# Reading a binder interface, one mutation at a time

The target is Cys-tRNA(Pro)/Cys-tRNA(Cys) deacylase from Paenibacillus.

Target sequence: MDMNALTKLLTEKKADFEILNHDKPIYTLSDASLYFDVAYAVPNLILNTDKGFYSLLISGSRGRADLDSLKEILHCSSVTLANKKQVMDQTGYKPGELPLIGLSIPYVFDRLLLQHPFVYGGLGNPLSTLKINPYDLKKLIQPIAEI

Starting design: SGYPLKFYKDLFEKLEKNPNFDSLKYEIILNDLYNFLEIMKNGDGDEDDEEVLDDEDFKDIEKMMKKLDEMIAKSKEAIAKQ

Predicted starting complex, target first:
Amino acid sequence: MDMNALTKLLTEKKADFEILNHDKPIYTLSDASLYFDVAYAVPNLILNTDKGFYSLLISGSRGRADLDSLKEILHCSSVTLANKKQVMDQTGYKPGELPLIGLSIPYVFDRLLLQHPFVYGGLGNPLSTLKINPYDLKKLIQPIAEI
Amino acid sequence: SGYPLKFYKDLFEKLEKNPNFDSLKYEIILNDLYNFLEIMKNGDGDEDDEEVLDDEDFKDIEKMMKKLDEMIAKSKEAIAKQ
């Protein structure tokens, strides 16, 4: 989904959002920390499980993802982070360039994101960032599970 | 897209030379390095410029992560004494 299509969707859904442009790419939380508080960041981690792939939208304030706890939540026997090839094959994006919205795989949503008035995440372009109300984000992605 | 292992090694070397009391910065880098490690463990060597890590590289990453954990603990102790 290109930025014009995303902007139109967000506007039509009356989401509270802003698209920010920056002069350096954001691939990691370290990069993000140059521009905004990483507690408001939304890493998008692609999970590889025995039941398929999932997009985990996790709070930057949580730290490392607890992959073992995800086994129970997703009712699966194995959970790992997808490798670069798997991320590309399943989403069409490289790790670190994943958009928050518009992936065709199911979403898992971190409830800690709801404690902020807004959150920051990817748009599929490392020079742009989506600032969005987390309740609007959750509504748009329709997660199948929460952590 | 993304950063190679050398980027993280260079960043870590800078942090060792100029330690600070901000444990949040160390936690951010630790998180990024953990995610890199987990992704690379499961890699099959994507031929489109994908970096391939050997056993020594993985041991280097785990060593950096362990040192980052120590730096976080030390920084939290320093803040608590202020």

Every structure and every binding effect discussed here is computed by a model; none is measured in the laboratory.

## 1. I39F + D69M

Problem: I would like to ask, if you don't mind, whether I39F + D69M is predicted to be bad news for the binding of the binder. Ile39 is on helix 2 and Asp69 on helix 3, and the parent, the design being edited, is the starting design.

Solution: Yes, it's bad news: the double mutant is predicted to bind far worse, so the parent stays as it is. In the parent, Ile39 packs against the target's Leu81 and Asn83, while Asp69 only brushes the target's Arg64. With both mutations the model no longer places the binder reliably, so no new contacts can be read. The larger, aromatic Phe may fit poorly where Ile sits, and Met gives up a negative charge near Arg64, but the trial cannot separate the two.

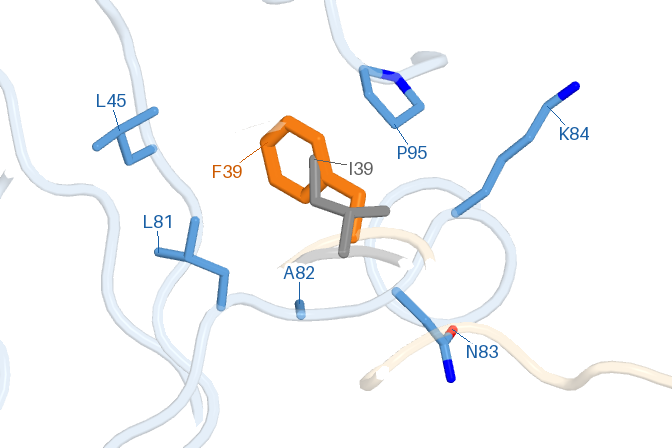
Close-up of I39F laid onto the parent's pose, with the old side chain in gray, the new one in orange and target residues Leu81, Asn83 and their neighbors in blue. The close-ups each come from a single predicted structure, whose polar contacts are dashed; the description keeps to bonds found in a majority of the models.

## 2. D49Y

Problem: Is the predicted effect of D49Y on affinity positive, negative, or null? Asp49 lies in the loop after helix 2.

Solution: Negative, and by a large margin in the prediction; the parent keeps Asp49. There, Asp49 forms a salt bridge with the target's Lys84. Tyr carries no charge, so it cannot replace that pairing, which probably accounts for at least part of the loss. What Tyr49 does instead is unknown, because the modelled complex is too uncertain to read.

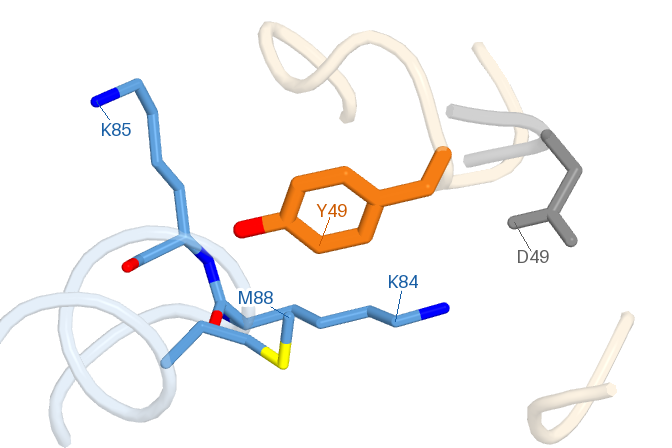
Close-up of D49Y laid onto the parent's pose, beside target residues Lys84, Lys85 and Met88.

## 3. S1D + D49E + E50T

Problem: How's predicted binding affected by S1D + D49E + E50T? Residue 1 begins the chain in a loop, and residues 49 and 50 are neighbors in the loop after helix 2.

Solution: Negatively, and heavily, so none of the three is kept. In the parent, Ser1 packs against the target's Lys94 and Glu97, Asp49 pairs with the target's Lys84, and Glu50 has no steady contact with the target. The variant has no trustworthy modelled pose. D49E keeps the negative charge but lengthens the side chain, while S1D brings a new negative charge close to Glu97, which may be unwelcome. Three mutations together leave the blame unassigned.

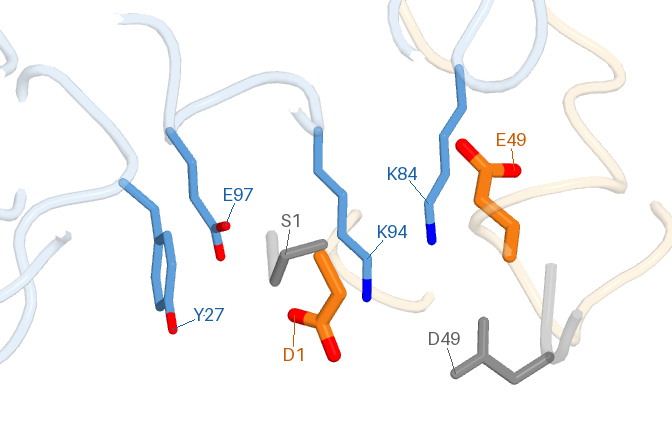
Close-up of S1D and D49E laid onto the parent's pose, with target residues Lys84, Lys94 and Glu97 among those drawn.

## 4. I28M + Y34L + E38H

Problem: Does predicted binding survive I28M + Y34L + E38H intact? All three positions are on helix 2.

Solution: No, it weakens, and the predicted drop is large; the parent is unchanged. In the parent, Ile28 packs against the target's Leu29, Ser30 and Val38, Tyr34 lies against the target's Arg64, and Glu38 against the target's Leu81. The model cannot settle how the triple mutant docks. Y34L removes both an aromatic ring and a hydroxyl beside Arg64, a plausible cost, though the other two mutations may matter as much.

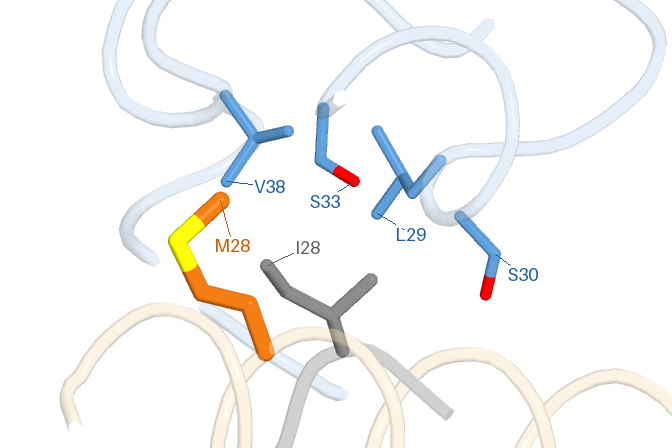
Close-up of I28M laid onto the parent's pose, near target residues Leu29, Ser30, Ser33 and Val38.

## 5. Y8F

Problem: I would like to ask, if you don't mind, whether Y8F is predicted to be bad news for the binding of the binder. Tyr8 is on helix 1, and the mutation removes a single hydroxyl group.

Solution: Yes, it's bad news, and far more than so small a change suggests: predicted binding falls steeply, and Tyr8 stays. In the parent, Tyr8 makes only a glancing contact with the target's Thr28. The variant's docking is too uncertain to show what replaces it. The lost hydroxyl is the only chemical difference, but the contacts don't explain why it should cost so much.

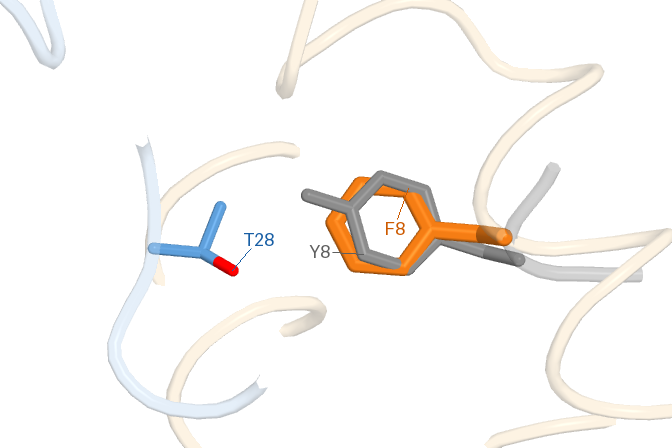
Close-up of Y8F, with target residue Thr28 drawn.

## 6. I28Q + I29N + G43N

Problem: Is the predicted effect of I28Q + I29N + G43N on affinity positive, negative, or null? Residues 28 and 29 are adjacent on helix 2, and residue 43 is in the loop that follows it.

Solution: Negative; the trio is predicted to bind worse, and the parent carries on without it. In the parent, Ile28 packs against the target's Leu29, Ser30 and Val38, Ile29 lightly touches Ser30, and Gly43 lightly touches Asn83. No dependable pose emerges for the variant. Two greasy side chains become polar in a region that includes Leu29 and Val38, which may weaken the packing, but G43N is not ruled out as a contributor.

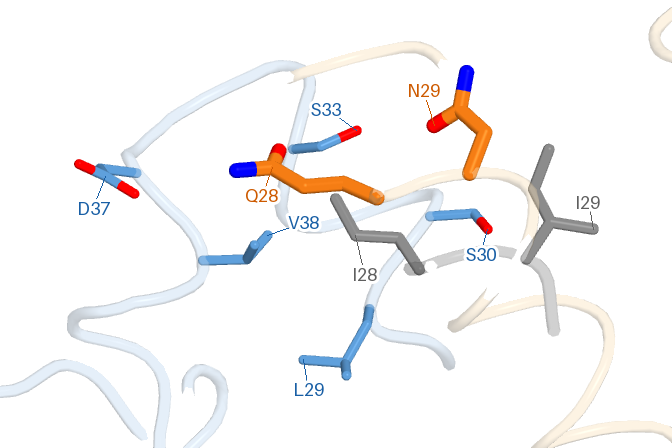
Close-up of I28Q and I29N laid onto the parent's pose, around target residues Leu29, Ser30 and Val38.

## 7. S1D

Problem: How's predicted binding affected by S1D? This is one of the mutations from trial 3, now on its own at the start of the chain.

Solution: Negatively, with a large predicted loss, so Ser1 remains. S1D alone is therefore enough to do serious harm in the prediction, although trial 3 still says nothing firm about D49E or E50T. The parent's Ser1 packs against the target's Lys94 and Glu97, which carry opposite charges. Repulsion from Glu97 may outweigh any attraction to Lys94, but with the variant's pose unresolved, that stays a guess.

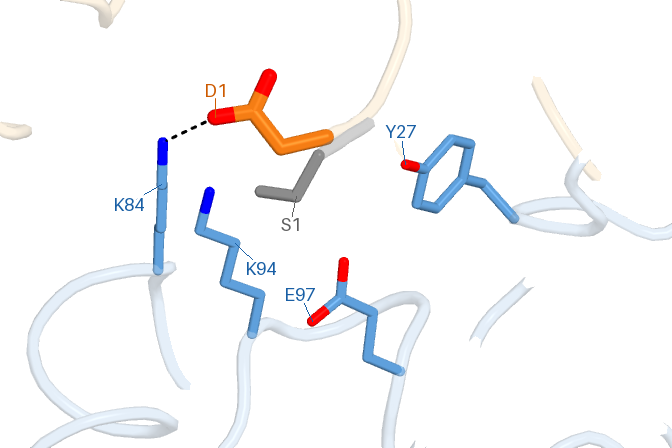
Close-up of S1D, with target residues Tyr27, Lys84, Lys94 and Glu97.

## 8. F7Y

Problem: Does predicted binding survive F7Y intact? Residue 7 is on helix 1, and the mutation adds one hydroxyl group.

Solution: Yes, and it improves: F7Y is predicted to bind better and becomes part of the parent. Phe7 has no steady contact with the target, whereas Tyr7 just reaches the target's Asp31. A polar hydroxyl probably suits the neighborhood of an acidic residue better than a bare ring does. The gain comes despite lost packing elsewhere, by Asn31 on the target's Leu29 and by Asn35 on its Leu81.

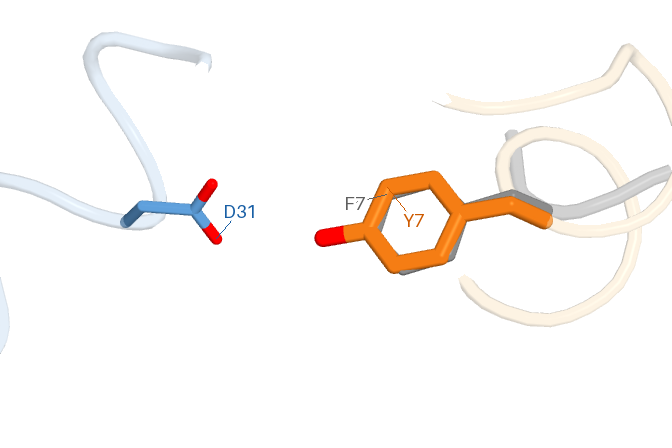
Close-up of F7Y, with target residue Asp31.

## 9. N35Y + G43D

Problem: I would like to ask, if you don't mind, whether N35Y + G43D is predicted to be bad news for the binding of the binder. Residue 35 is on helix 2, and residue 43 is in the loop beyond it.

Solution: No, it's good news: the pair is predicted to bind better, and both mutations join the parent. Asn35 only grazes the target's Leu45 and Leu81. Tyr35 packs against both and hydrogen-bonds to the backbone of the target's Gly63 and Ala65. Residue 43 touches Asn83 lightly before and after. The larger aromatic side chain, with its polar hydroxyl, is the likelier source of the gain, but G43D is not tested apart from it. Asn31 loses its packing on Gly63.

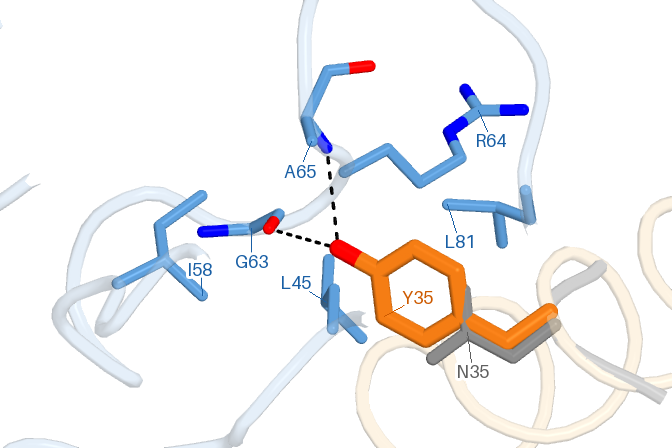
Close-up of N35Y, with target residues Leu45, Gly63, Ala65 and Leu81 among those drawn.

## 10. F36Q

Problem: Is the predicted effect of F36Q on affinity positive, negative, or null? Residue 36 is on helix 2, next to the new Tyr35.

Solution: Positive; predicted binding improves, and the parent now carries Gln36. Phe36 has no steady contact with the target, while Gln36 lightly touches the target's Tyr27 and Thr28. A polar side chain may suit this spot better than a greasy one that has nothing to pack against. Other contacts move too. Tyr7 gains a hydrogen bond to Thr28, Leu11 packs on Ser30 and Lys25 on Val38, while Tyr3 loses its packing on Asp31 and Ile28 leaves Leu29 and Ser30.

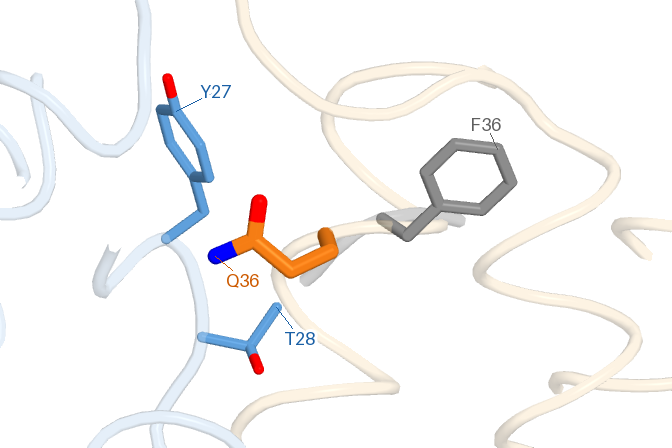
Close-up of F36Q, with target residues Tyr27 and Thr28.

## 11. L11Q + I28Q + D69P

Problem: How's predicted binding affected by L11Q + I28Q + D69P? The three positions are on helices 1, 2 and 3, in that order.

Solution: Negatively, and severely, so the parent is kept. This pose can be read, and it looks busy. Gln11 swaps packing on the target's Ser30 for hydrogen bonds to Thr28 and Asp31, and Gln28 still packs on Val38, Gly60 and Ser61 while bonding to the backbone of Ala39 and Gly60. But Pro69 loses Asp69's salt bridge with the target's Arg64, and Tyr7 loses its bond to Thr28. The missing charge pair is a reasonable suspect, not a proven one. New hydrogen bonds clearly don't guarantee a better prediction.

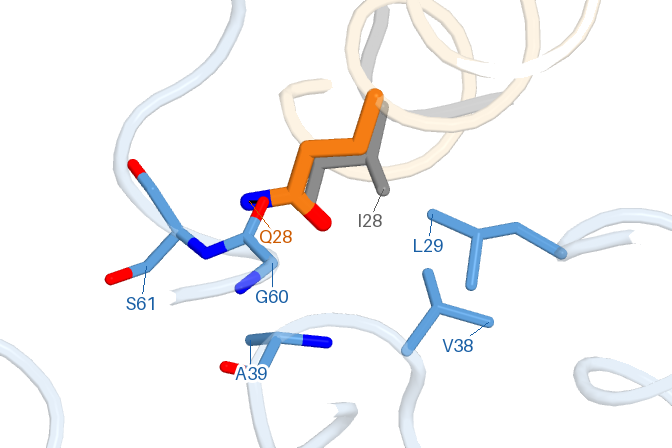
Close-up of I28Q, with target residues Val38, Ala39, Gly60 and Ser61 among those drawn.

## 12. I29R

Problem: Does predicted binding survive I29R intact? Residue 29 is on helix 2, and here it changes alone.

Solution: No, it weakens; the variant is predicted to be worse, and Ile29 stays in the parent. Ile29 packs on the target's Ser30. Arg29 keeps that contact and adds Leu29, so the local packing doesn't explain the loss. Elsewhere, Tyr7 gives up its hydrogen bond to Thr28. A long, charged side chain may simply be a poor exchange for a compact greasy one here.

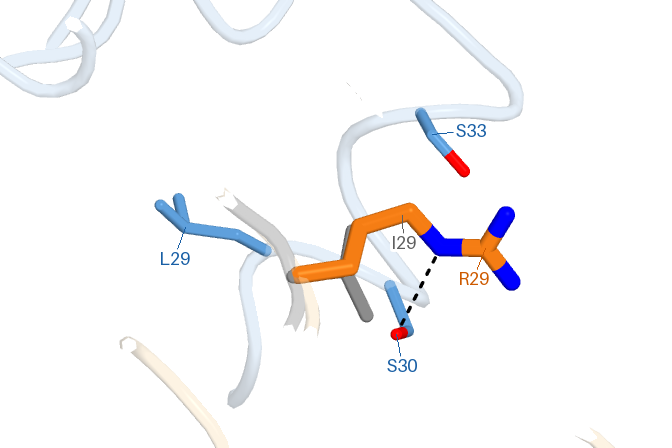
Close-up of I29R, with target residues Leu29, Ser30 and Ser33.

## 13. N31T + Q36M + E47D

Problem: I would like to ask, if you don't mind, whether N31T + Q36M + E47D is predicted to be bad news for the binding of the binder. Residues 31 and 36 are on helix 2, and residue 47 is in the following loop.

Solution: Yes, it's bad news, with a large predicted loss, and the parent stands. Thr31 packs on the target's Leu29 and Gly63 where Asn31 packs on Gly63 and Arg64. Met36 loses Gln36's light touch on Tyr27 and Thr28. Asp47 trades packing on Lys85 for a salt bridge with Lys84. The whole binder also shifts, and Tyr7 loses its hydrogen bonds to Thr28 and Asp31. Losing those polar contacts may hurt, but no single mutation can be blamed.

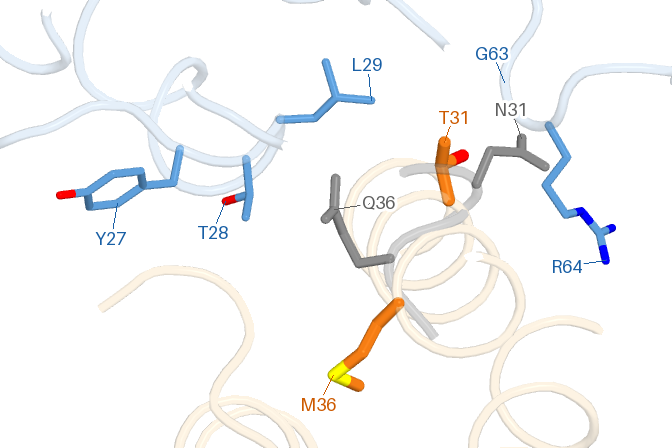
Close-up of N31T and Q36M, with target residues Tyr27, Thr28, Leu29, Gly63 and Arg64.

## 14. Y34F

Problem: Is the predicted effect of Y34F on affinity positive, negative, or null? Residue 34 is on helix 2, and only its hydroxyl group is removed.

Solution: Negative, and strongly so in the prediction; Tyr34 is retained. Both Tyr34 and Phe34 pack on the target's Arg64, so the ring alone is evidently not enough. The missing polar hydroxyl beside a charged residue is the natural suspect. Contacts also disappear at a distance: Tyr7 loses its bond to Thr28, Leu11 its packing on Ser30, and Lys25 its packing on Val38.

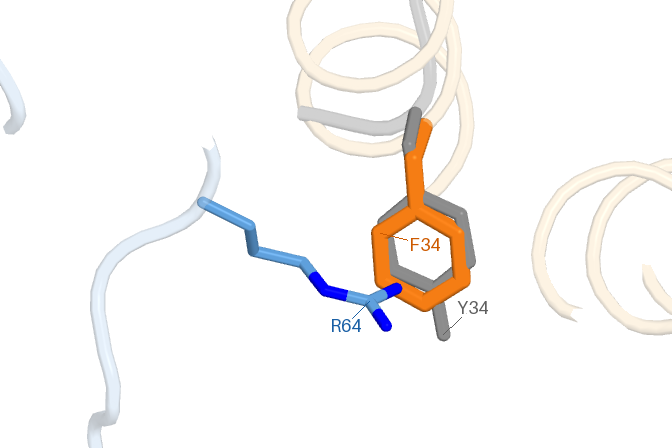
Close-up of Y34F, with target residue Arg64.

## 15. K25R + I29V + E47Y

Problem: How's predicted binding affected by K25R + I29V + E47Y? Residues 25 and 29 are on helix 2, and residue 47 is in the loop after it.

Solution: Negatively, again by a wide margin, and the parent is unchanged. Arg25 exchanges Lys25's packing on the target's Val38 for a hydrogen bond to Ser33. The smaller Val29 only skims Ser30, and Tyr47 loses Glu47's contact with Lys85. The binder settles in a shifted pose, without Tyr7's bond to Thr28. Replacing an acidic residue near a lysine is a likely cost, but its share can't be isolated.

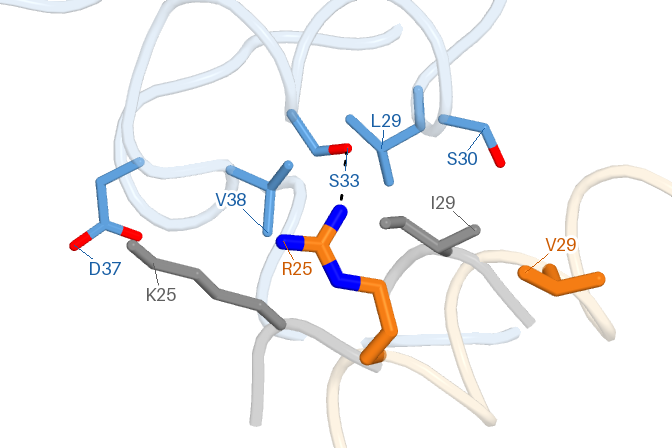
Close-up of K25R and I29V, with target residues Leu29, Ser30, Ser33, Asp37 and Val38.

## 16. L24F + Y35D + D43A

Problem: Does predicted binding survive L24F + Y35D + D43A intact? Residues 24 and 35 are on helix 2, and two of the mutations revise the positions changed in trial 9.

Solution: Yes, and it improves; the trio is predicted to bind better, and all three mutations are carried forward. Phe24 packs on the target's Ser61, which Leu24 does not reach. Asp35 keeps Tyr35's packing on Leu81 but loses Leu45, Arg64 and the backbone hydrogen bonds. Ala43 still brushes Asn83. Meanwhile, Tyr34 gains a hydrogen bond to Arg64, and Asp46 packs on Lys85. These new polar and charged neighbors may offset what Tyr35 gives up, but the credit belongs to the set.

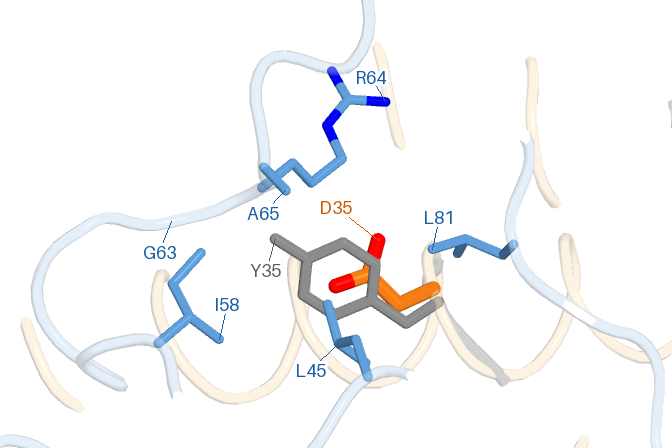
Close-up of Y35D, with target residues Leu45, Gly63, Arg64, Ala65 and Leu81 among those drawn.

## The final design

The design from trial 16 is the best of the run, and it is predicted to bind far better than the starting design. Relative to that start it carries F7Y, L24F, N35D, F36Q and G43A.

Final design: SGYPLKYYKDLFEKLEKNPNFDSFKYEIILNDLYDQLEIMKNADGDEDDEEVLDDEDFKDIEKMMKKLDEMIAKSKEAIAKQ

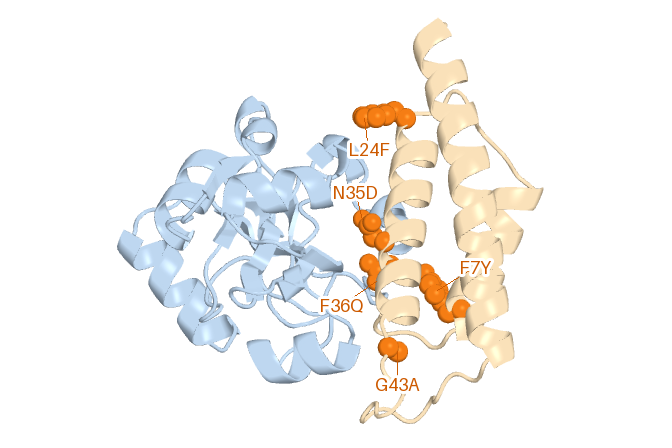
The whole final complex, with the target in pale blue, the binder in pale orange and the side chains that differ from the start as orange spheres.

## What this target wants from a binder

The predictions favor a binder that meets the target mainly through helix 2, supported by helix 1 and the loops. Near the target's Thr28 and Asp31, they favor hydroxyl-bearing aromatics: Tyr7 helps on its own, and Tyr8 is costly to trim. Tyr34 should likewise keep its hydroxyl beside Arg64.

At positions 28 and 29, Ile is the safest choice. I29R alone is predicted to hurt; every other replacement there also fails, but always in company. Ile39, packed on Leu81 and Asn83, has only one such shared test. Position 36 prefers polar Gln to Phe, and Met fares badly there within a group. Position 35 is more tolerant, since Tyr and then Asp both arrive in improved sets.

Lys84 and Lys85 call for acidic residues in the loop after helix 2. D49Y is harmful alone, although Asp49 has no listed contact in the final model, where Asp46 and Glu47 meet Lys85. Asp69 pairs with Arg64, and both sets that replace it fail.

What to avoid, as the predictions see it, is an acidic residue at position 1, a lost hydroxyl at 8 or 34, and faith in contact counting, since some variants gain contacts and still bind worse in the model.